A tryptophan on a helix of the target, a SnoaL-like domain-containing protein from Pseudomonas, marks the site addressed by a 69-residue minibinder. Every structure and binding outcome described here is predicted by computation rather than measured.

Target sequence: MNERDQVLKAAADLVSAFARNDREAYFGAFSADASFVFYTLEQPLLSRDAYQALWDSWRAEDGFEVLSCTSSNAFVSLQGDVAIFIHDVATELRMQGEQHFSQERETIVFKKQASSLEQQGHWLACHEHLSAMPEGLPSP

Starting binder sequence: MKERLVREAERLIRELRRAGKNISGIFMVFYLKKPGAMNGYSLDPREFSEEELRRMIRLLRERLRRRSQ

Predicted structure:
């Protein structure tokens, strides 16, 4: 499997885990030092643990649940052991007892993991940038 | 009338932030309804209707009450 296909598979697995509301699989797709910039947050999250803590608080305090997530318009740019993955996402989630739909653009940066013989060719997400879809674009 | 609701929302937000409460889940409800209204780094209550502000204030007040247990 070439590196482009490896990155596409890693991204698909990450999206699938998120879509299934599968906390362990989703966070397992990120490196421990991953960082996150979400347009819905006032501050970046500078570790996987920081994002996990926030996720857990959303579940406990806000009734957070991912109901579905669909990826489209995927693009991969390979930069040696780093890959830039860009896609559009359509997400359905529950929050505060209400169902919400969002359309967003997302960049996920993957880094190839070759520190273990058992994990050669493994890609983990080390950065995610999430932005709102520009206002006024047609709905799908 | 709307100005009074805006000031109350701002007061509650400040109080919850001083208490160390995570209110991002409340903000997400309102950001998702206005996905181009602001650049995501700070909620501006002025962007919302009186009806939406009353709902926001109710959620913020409820969050504040949970902390006092």
């Amino acid at each position: 499997m070439n590196e482009r296909d490896q990155v596409l598979k890693a991204a698909a697995d990450l999206v699938s885990a998120f879509a299934r509301n599968d906390r362990e699989a989703y966070f397992g797709a990120f490196s421990a030092d991953a960082s996150f910039v979400f347009y819905t947050l006032e501050q970046p999250l500078l570790s996987r643990d920081a994002y996990q803590a926030l996720w857990d608080s959303w579940r406990a305090e806000d009734g957070f649940e991912v109901l579905s997530c669909t990826s489209s318009n995927a693009f991969v740019s390979l930069q040696g052991d780093v890959a830039i993955f860009i896609h559009d996402v359509a997400t359905e989630l529950r929050m505060q007892g209400e169902q919400h739909f969002s359309q967003e653009r997302e960049t996920i940066v993957f880094k190839k993991q070759a520190s273990s013989l058992e994990q050669q060719g493994h890609w983990l997400a080390c950065h995610e940038h999430l932005s709102a879809m520009p206002e006024g674009l047609p709905s799908p | 009338m709307k100005e009074r609701l805006v000031r109350e929302a701002e007061r509650l937000i400040r109080e919850l932030r001083r208490a160390g409460k995570n209110i991002s889940g409340i903000f997400m409800v309102f950001y998702l309804k206005k996905p181009g209204a602001m650049n995501g780094y700070s909620l501006d209550p002025r962007e919302f209707s009186e009806e939406e502000l009353r709902r926001m204030i109710r959620l913020l007040r409820e969050r504040l009450r949970r902390r006092s247990q």

That tryptophan, W58, meets the binder's second helix, hydrogen bonding with S24 and lying against M28. Further along this helix, V29 and L32 cover a target patch formed by L93, M95, Q96 and H100. The binder's first helix pairs R17 with target E42, and its third pairs R63 with target E61 and D62. Each round edits the best design so far, called the baseline.

Round 1 changes Y to I at position 31 in the second helix, and K to Y at position 34 and E to P at position 47 in loops. Y31 rests on target T40, while the other two have no lasting contact. With these edits introduced, predicted affinity rises sharply, and this design becomes the baseline. I31 lies against target Y39 as well as T40, and binder F27 and M38 gain contact with target E42 and L41, respectively. The smaller, branched side chain may fit this target loop more closely, although its share cannot be separated from that of the other edits.

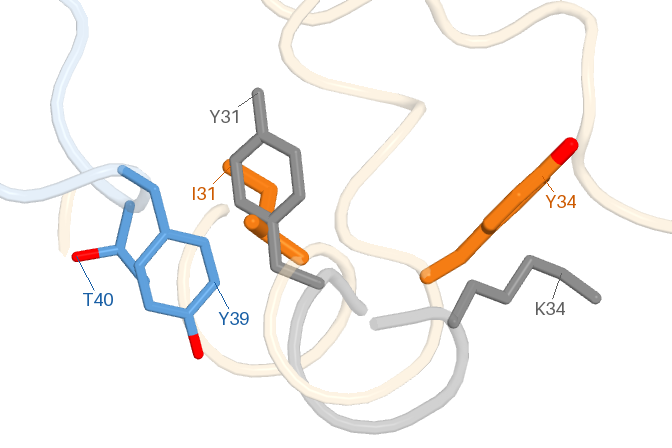
Y to I at position 31 and K to Y at position 34, with old side chains in gray, new ones in orange, and target Y39 and T40 in blue. In every panel, a dashed line is a polar contact in that particular model; some don't hold up in repeat predictions, and the text doesn't count them.

Round 2 changes M to W at position 28 and R to Q at position 63. M28 sits against target W58 and M95, and R63 forms salt bridges with target E61 and D62. The pair is predicted to weaken the interaction greatly, and the baseline stands. W28 additionally reaches target T40 and L93, while Q63 offers only a hydrogen bond to E61. Lost charge pairing, an oversized ring or both may outweigh the wider contact.

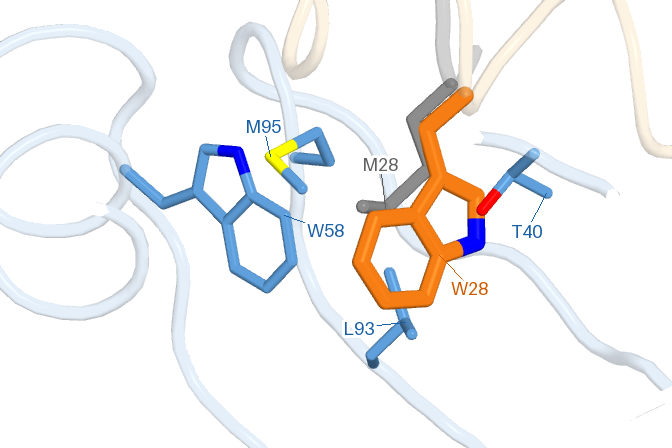
M to W at position 28, with target T40, W58, L93 and M95.

Round 3 changes G to H at position 25, F to R at position 27 and M to W at position 28, all in the second helix. G25 grazes target W58, D62, M95 and Q96, F27 rests on E42, and M28 on W58 and M95. The binder ends up with far poorer predicted binding, and the edits are dropped. No reliable placement on the target emerges, so there are no new contacts to interpret. Crowding near target W58 is a plausible cause.

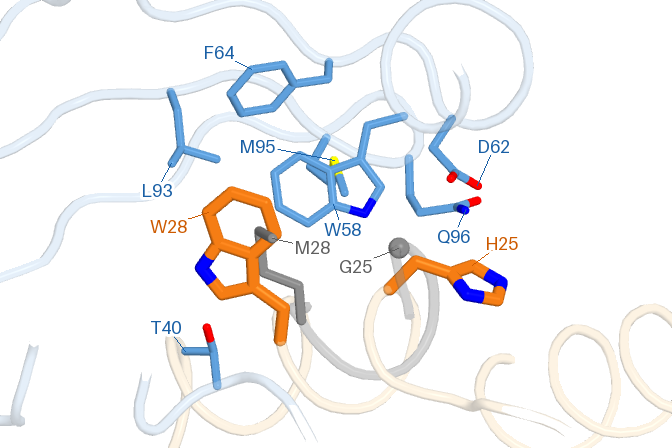
M to W at position 28 and G to H at position 25, with target residues including W58, D62 and M95.

Round 4 changes G to L at position 25 and V to K at position 29. G25 only skims the target, whereas V29 lies on its M95, Q96 and H100. Carrying these edits, the binder is expected to be much weaker than the baseline, which is kept. L25 presses on target W58, D62, F64 and M95, and K29 gives up M95 while bonding with Q96 and E98. Binder R63 loses its hydrogen bond to the target E61 backbone. Bulk at position 25 may displace the helix, and lysine may be a poor cover for methionine.

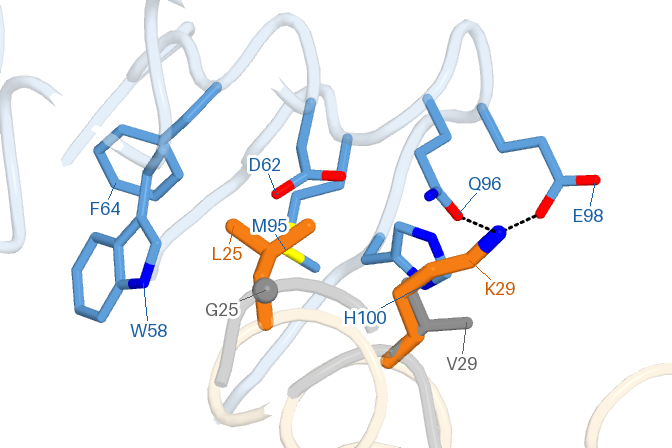
V to K at position 29 and G to L at position 25, with target residues including W58, M95, Q96 and E98.

Round 5 changes M to I at position 38 and L to I at position 43, both in a loop, and R to H at position 55 in the third helix. M38 touches target L41 and E42, the L43 backbone hydrogen bonds to E42, and R55 pairs with E98. Computed affinity falls, and the baseline stays. Each new residue makes only glancing contact, and binder F27 leaves target E42. Any of these losses could contribute, including the salt bridge that a shorter, mostly neutral histidine fails to keep.

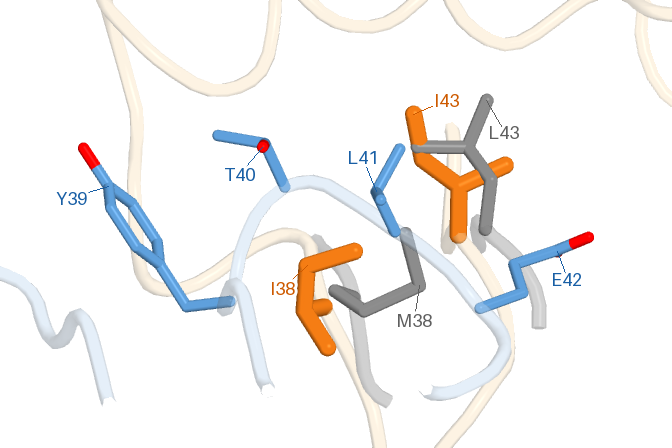
M to I at position 38 and L to I at position 43, with target Y39, T40, L41 and E42.

Round 6 changes G to A at position 25 and M to N at position 38. G25 lies lightly against the target, and M38 against its L41 and E42. The edits leave the modelled interaction about as strong as before and are not adopted. A25 contacts target D62 and M95, and N38 hydrogen bonds to the Y39 backbone. Binder F27 and M28 gain contact with target T40, while R63 lets go of E61. A methyl group seems tolerable at position 25, with gains and losses perhaps cancelling.

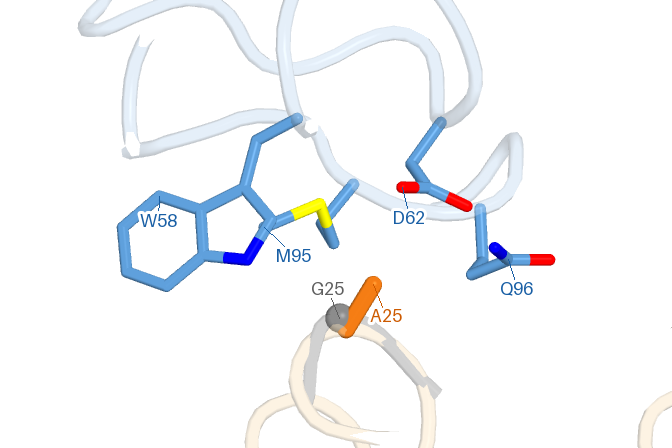
G to A at position 25, with target W58, D62, M95 and Q96.

Round 7 changes M to R at position 38 and Y to A at position 41. In this binder loop, M38 rests on target L41 and E42, and Y41 brushes E42. The binder ends up binding worse in the prediction, so the baseline holds. R38 keeps the methionine's contacts and adds hydrogen bonds to the target backbone at Y39 and L41, while A41 still brushes E42. These contacts do not explain the decline.

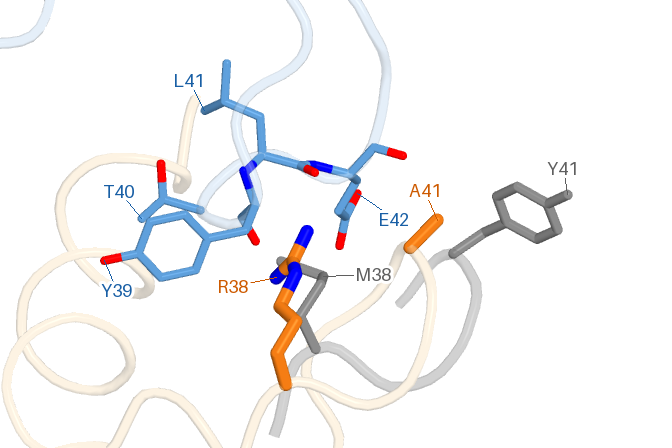
M to R at position 38 and Y to A at position 41, with target Y39, T40, L41 and E42.

Round 8 changes G to N at position 25 and R to D at position 63. G25 sits just within reach of target W58 and D62, and R63 pairs with E61 and D62. This variant is predicted to be a far weaker binder than the baseline and is set aside. Its position on the target cannot be established with confidence. Aspartate probably repels the acidic pair, and asparagine may be too large for the space at position 25.

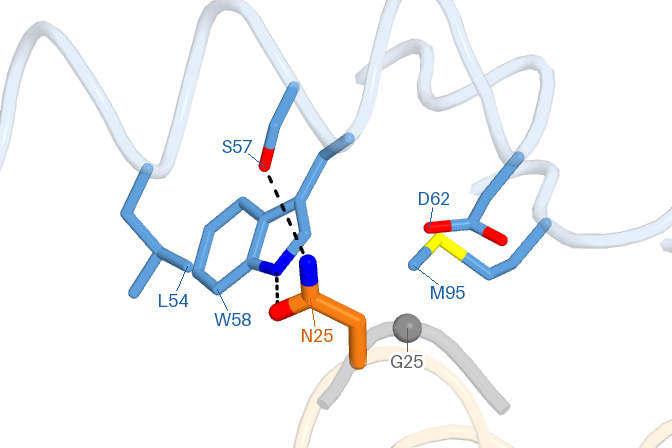
G to N at position 25, with target L54, S57, W58, D62 and M95.

Round 9 changes L to E at position 32 and L to R at position 59. L32 covers target L93 and H100, while L59, in the third helix, grazes Q96. With both introduced, predicted affinity drops, and neither is kept. R59 hydrogen bonds to target Q96 and pairs with E98, but E32 lies close to target E104. Trading nonpolar contact for like-charge repulsion likely costs more than the arginine returns.

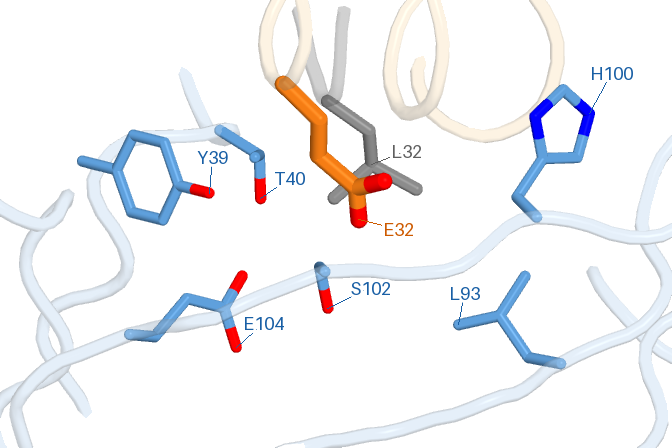
L to E at position 32, with target residues including L93, H100 and E104.

Round 10 changes N to S at position 22 and P to R at position 35, both in loops. N22 hydrogen bonds to target S57, and P35 nestles against Y39 and A132. The edits strongly weaken the computed interaction and are discarded. S22 loses the hydrogen bond, and R35 leaves target Y39, keeping A132 and bonding to the M133 backbone. Serine may be too short, and removing proline may loosen its loop.

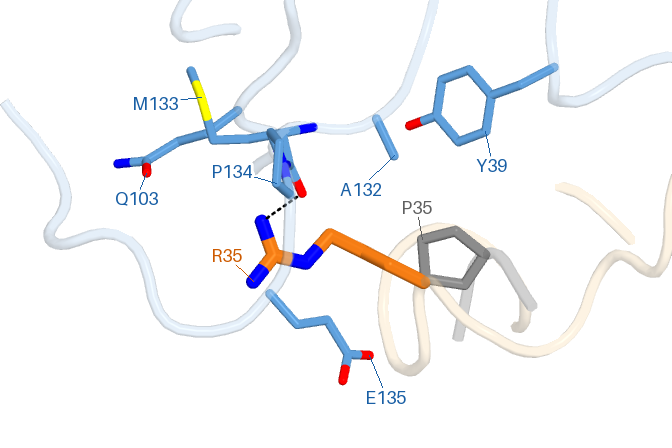
P to R at position 35, with target residues including Y39, A132 and M133.

Round 11 changes V to F at position 29 and S to R at position 42. V29 contacts target M95, Q96 and H100, and loop residue S42 skims target E42. The binder is predicted to bind about as well as before, leaving the baseline in place. F29 keeps the valine's partners and adds target E98, while R42 remains marginal. Binder M28 and K33 gain contacts as P35 and M38 lose some, which suggests an even trade.

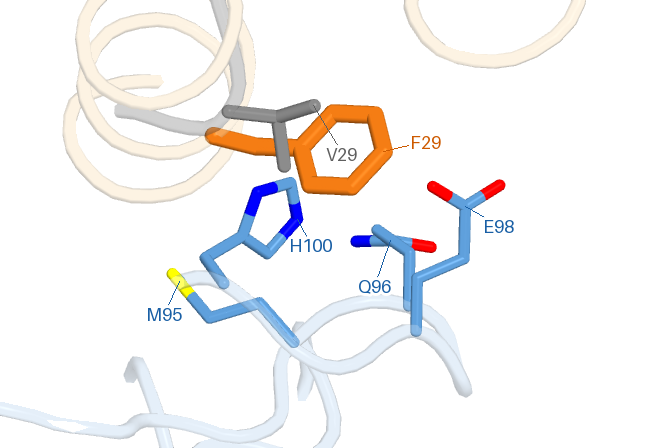
V to F at position 29, with target M95, Q96, E98 and H100.

Round 12 changes L to A at position 16 and R to K at position 17, in the first helix. L16 has no persistent target contact, and R17 forms a salt bridge with target E42. Carrying these edits, the binder is expected to be stronger, and it becomes the baseline. K17 keeps the salt bridge, A16 stays off the target, and binder F27 loses its hold on E42. The contacts offer no clear reason for the gain.

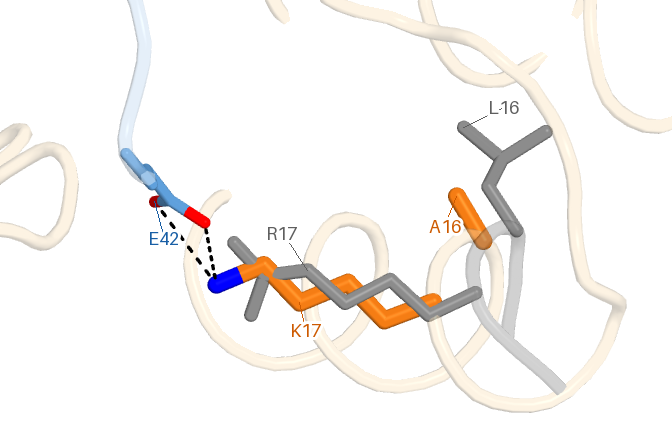
R to K at position 17 and L to A at position 16, with target E42.

Round 13 changes F to L at position 27 and L to I at position 32. In this baseline, F27 hardly reaches target E42, and L32 rests on target L93. Predicted affinity rises, and both edits are carried forward. I32 settles on target S102, and L27 has no steady partner. Binder M28 and S42 gain contact with target T40 and E42, respectively, although binder L43 and R66 lose hydrogen bonds. Isoleucine's branching may suit the target strand, but either edit could be responsible.

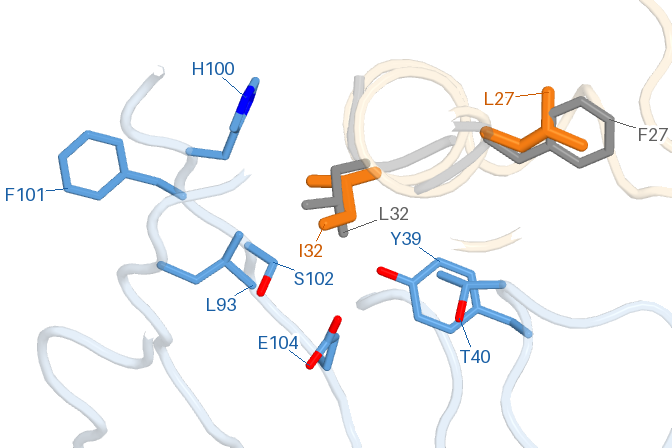
L to I at position 32 and F to L at position 27, with target residues including T40, L93 and S102.

Round 14 changes I to H at position 26, I to L at position 32 and R to K at position 66. In the second helix, I26 grazes target D62 and Q96 and I32 sits on S102, while R66, near the chain's end, brushes E61. The set weakens the modelled interaction and is not retained. L32 returns to target L93, H26 stays peripheral, and K66 makes no stable contact. Binder G25 loses a backbone hydrogen bond to target Q96, and M28 leaves T40. The reversal supports a preference for isoleucine at position 32 without isolating it.

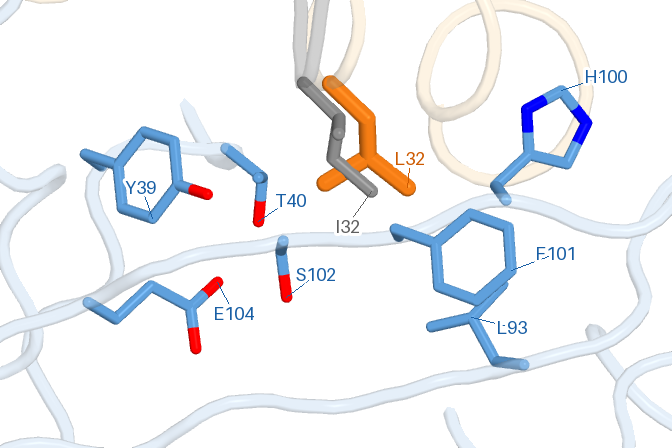
I to L at position 32, with target residues including L93, H100 and S102.

Round 15 changes S to A at position 24, V to L at position 29 and R to M at position 63. S24 hydrogen bonds to target W58, V29 lies on M95 and H100, and R63 pairs with E61 and D62. Predicted binding ends up much worse, and the baseline is unchanged. L29 adds target Q96, but A24 cannot form the serine's hydrogen bond and M63 disengages. The missing polar interactions are the likeliest cause.

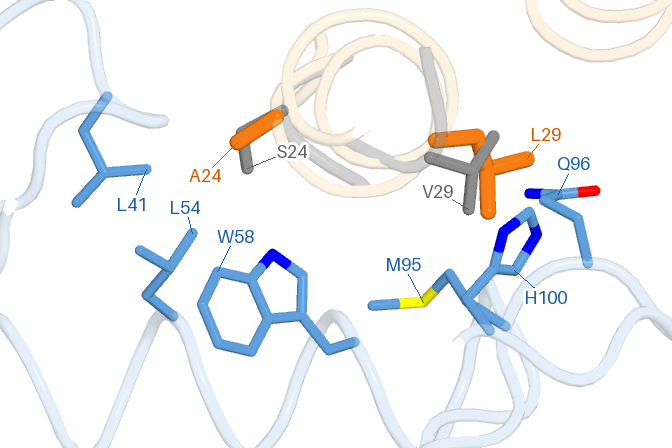
V to L at position 29 and S to A at position 24, with target residues including W58, M95, Q96 and H100.

Round 16 changes I to G at position 31 and Y to L at position 41. I31 leans on target Y39 and T40, and binder Y41 skims target E42. The resulting binder is predicted to be weaker than the baseline and is dropped. G31 scarcely meets the target loop, the new leucine remains marginal, and binder M38 shifts from target L41 and E42 to T40. Glycine removes nonpolar surface and may destabilize the helix. Both rounds that replace Y41 fare worse, so that tyrosine may also matter.

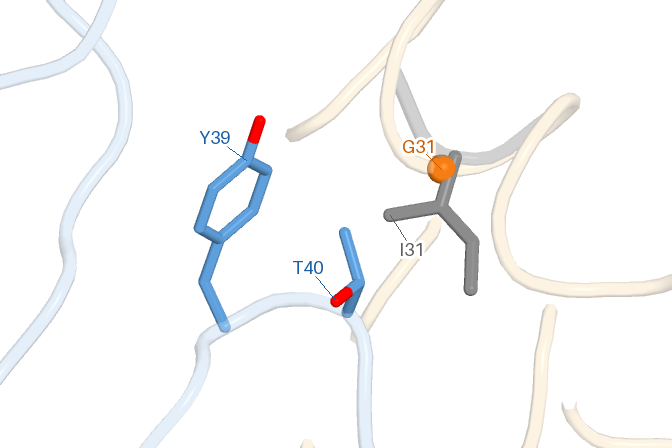
I to G at position 31, with target Y39 and T40.

Round 17 changes M to I at position 38 and R to E at position 46. M38 touches target L41 and E42, while loop residue R46 has no regular partner on the target. Computed affinity holds about steady, and the baseline is kept. Neither new residue engages the target, which suggests that the M38 contacts are dispensable and that the decline in round 5 owes more to its other edits.

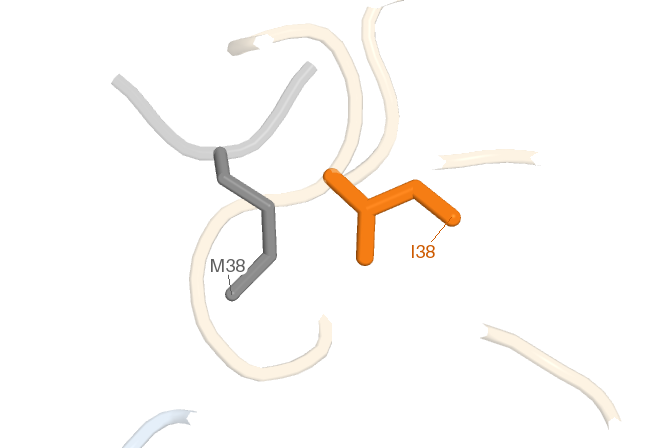
M to I at position 38, with the old binder laid onto the new pose and no target residue close enough to draw.

The best design overall comes from round 13 and is predicted to bind far better than the starting binder. It carries I31, Y34 and P47 from round 1, A16 and K17 from round 12, and L27 and I32 from round 13.

Final binder sequence: MKERLVREAERLIREAKRAGKNISGILMVFIIKYPGAMNGYSLDPRPFSEEELRRMIRLLRERLRRRSQ

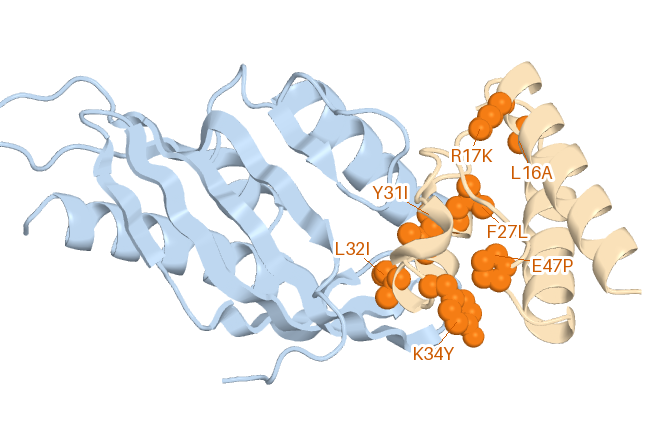
The final complex, with the target in pale blue, the binder in pale orange and side chains that differ from the start as orange spheres.

Because every round combines edits, preferences at single positions remain inferences. The predictions favor a binder whose second helix presents a compact, largely nonpolar face: methionine at position 28 against target T40, W58 and M95, valine at 29 on M95 and H100, isoleucine at 31 on Y39 and T40, and isoleucine at 32 on S102. Phenylalanine appears tolerable at binder position 29, whereas position 25 is best kept to glycine or alanine. Just beyond the helix, proline at 35 suits target Y39 and A132, while position 38 is more forgiving.

Around this core, the predictions favor hydrogen bonds from binder N22 and S24 to target S57 and W58, and positive charges facing the target's acids: lysine at 17 for E42, arginine at 55 for E98 and especially arginine at 63 for E61 and D62. Every design lacking R63 is predicted to bind much worse. The predictions also argue against anything larger than alanine at binder position 25, tryptophan at 28, glycine at 31, an acid at 32 near target E104 and, more tentatively, replacing tyrosine at 41.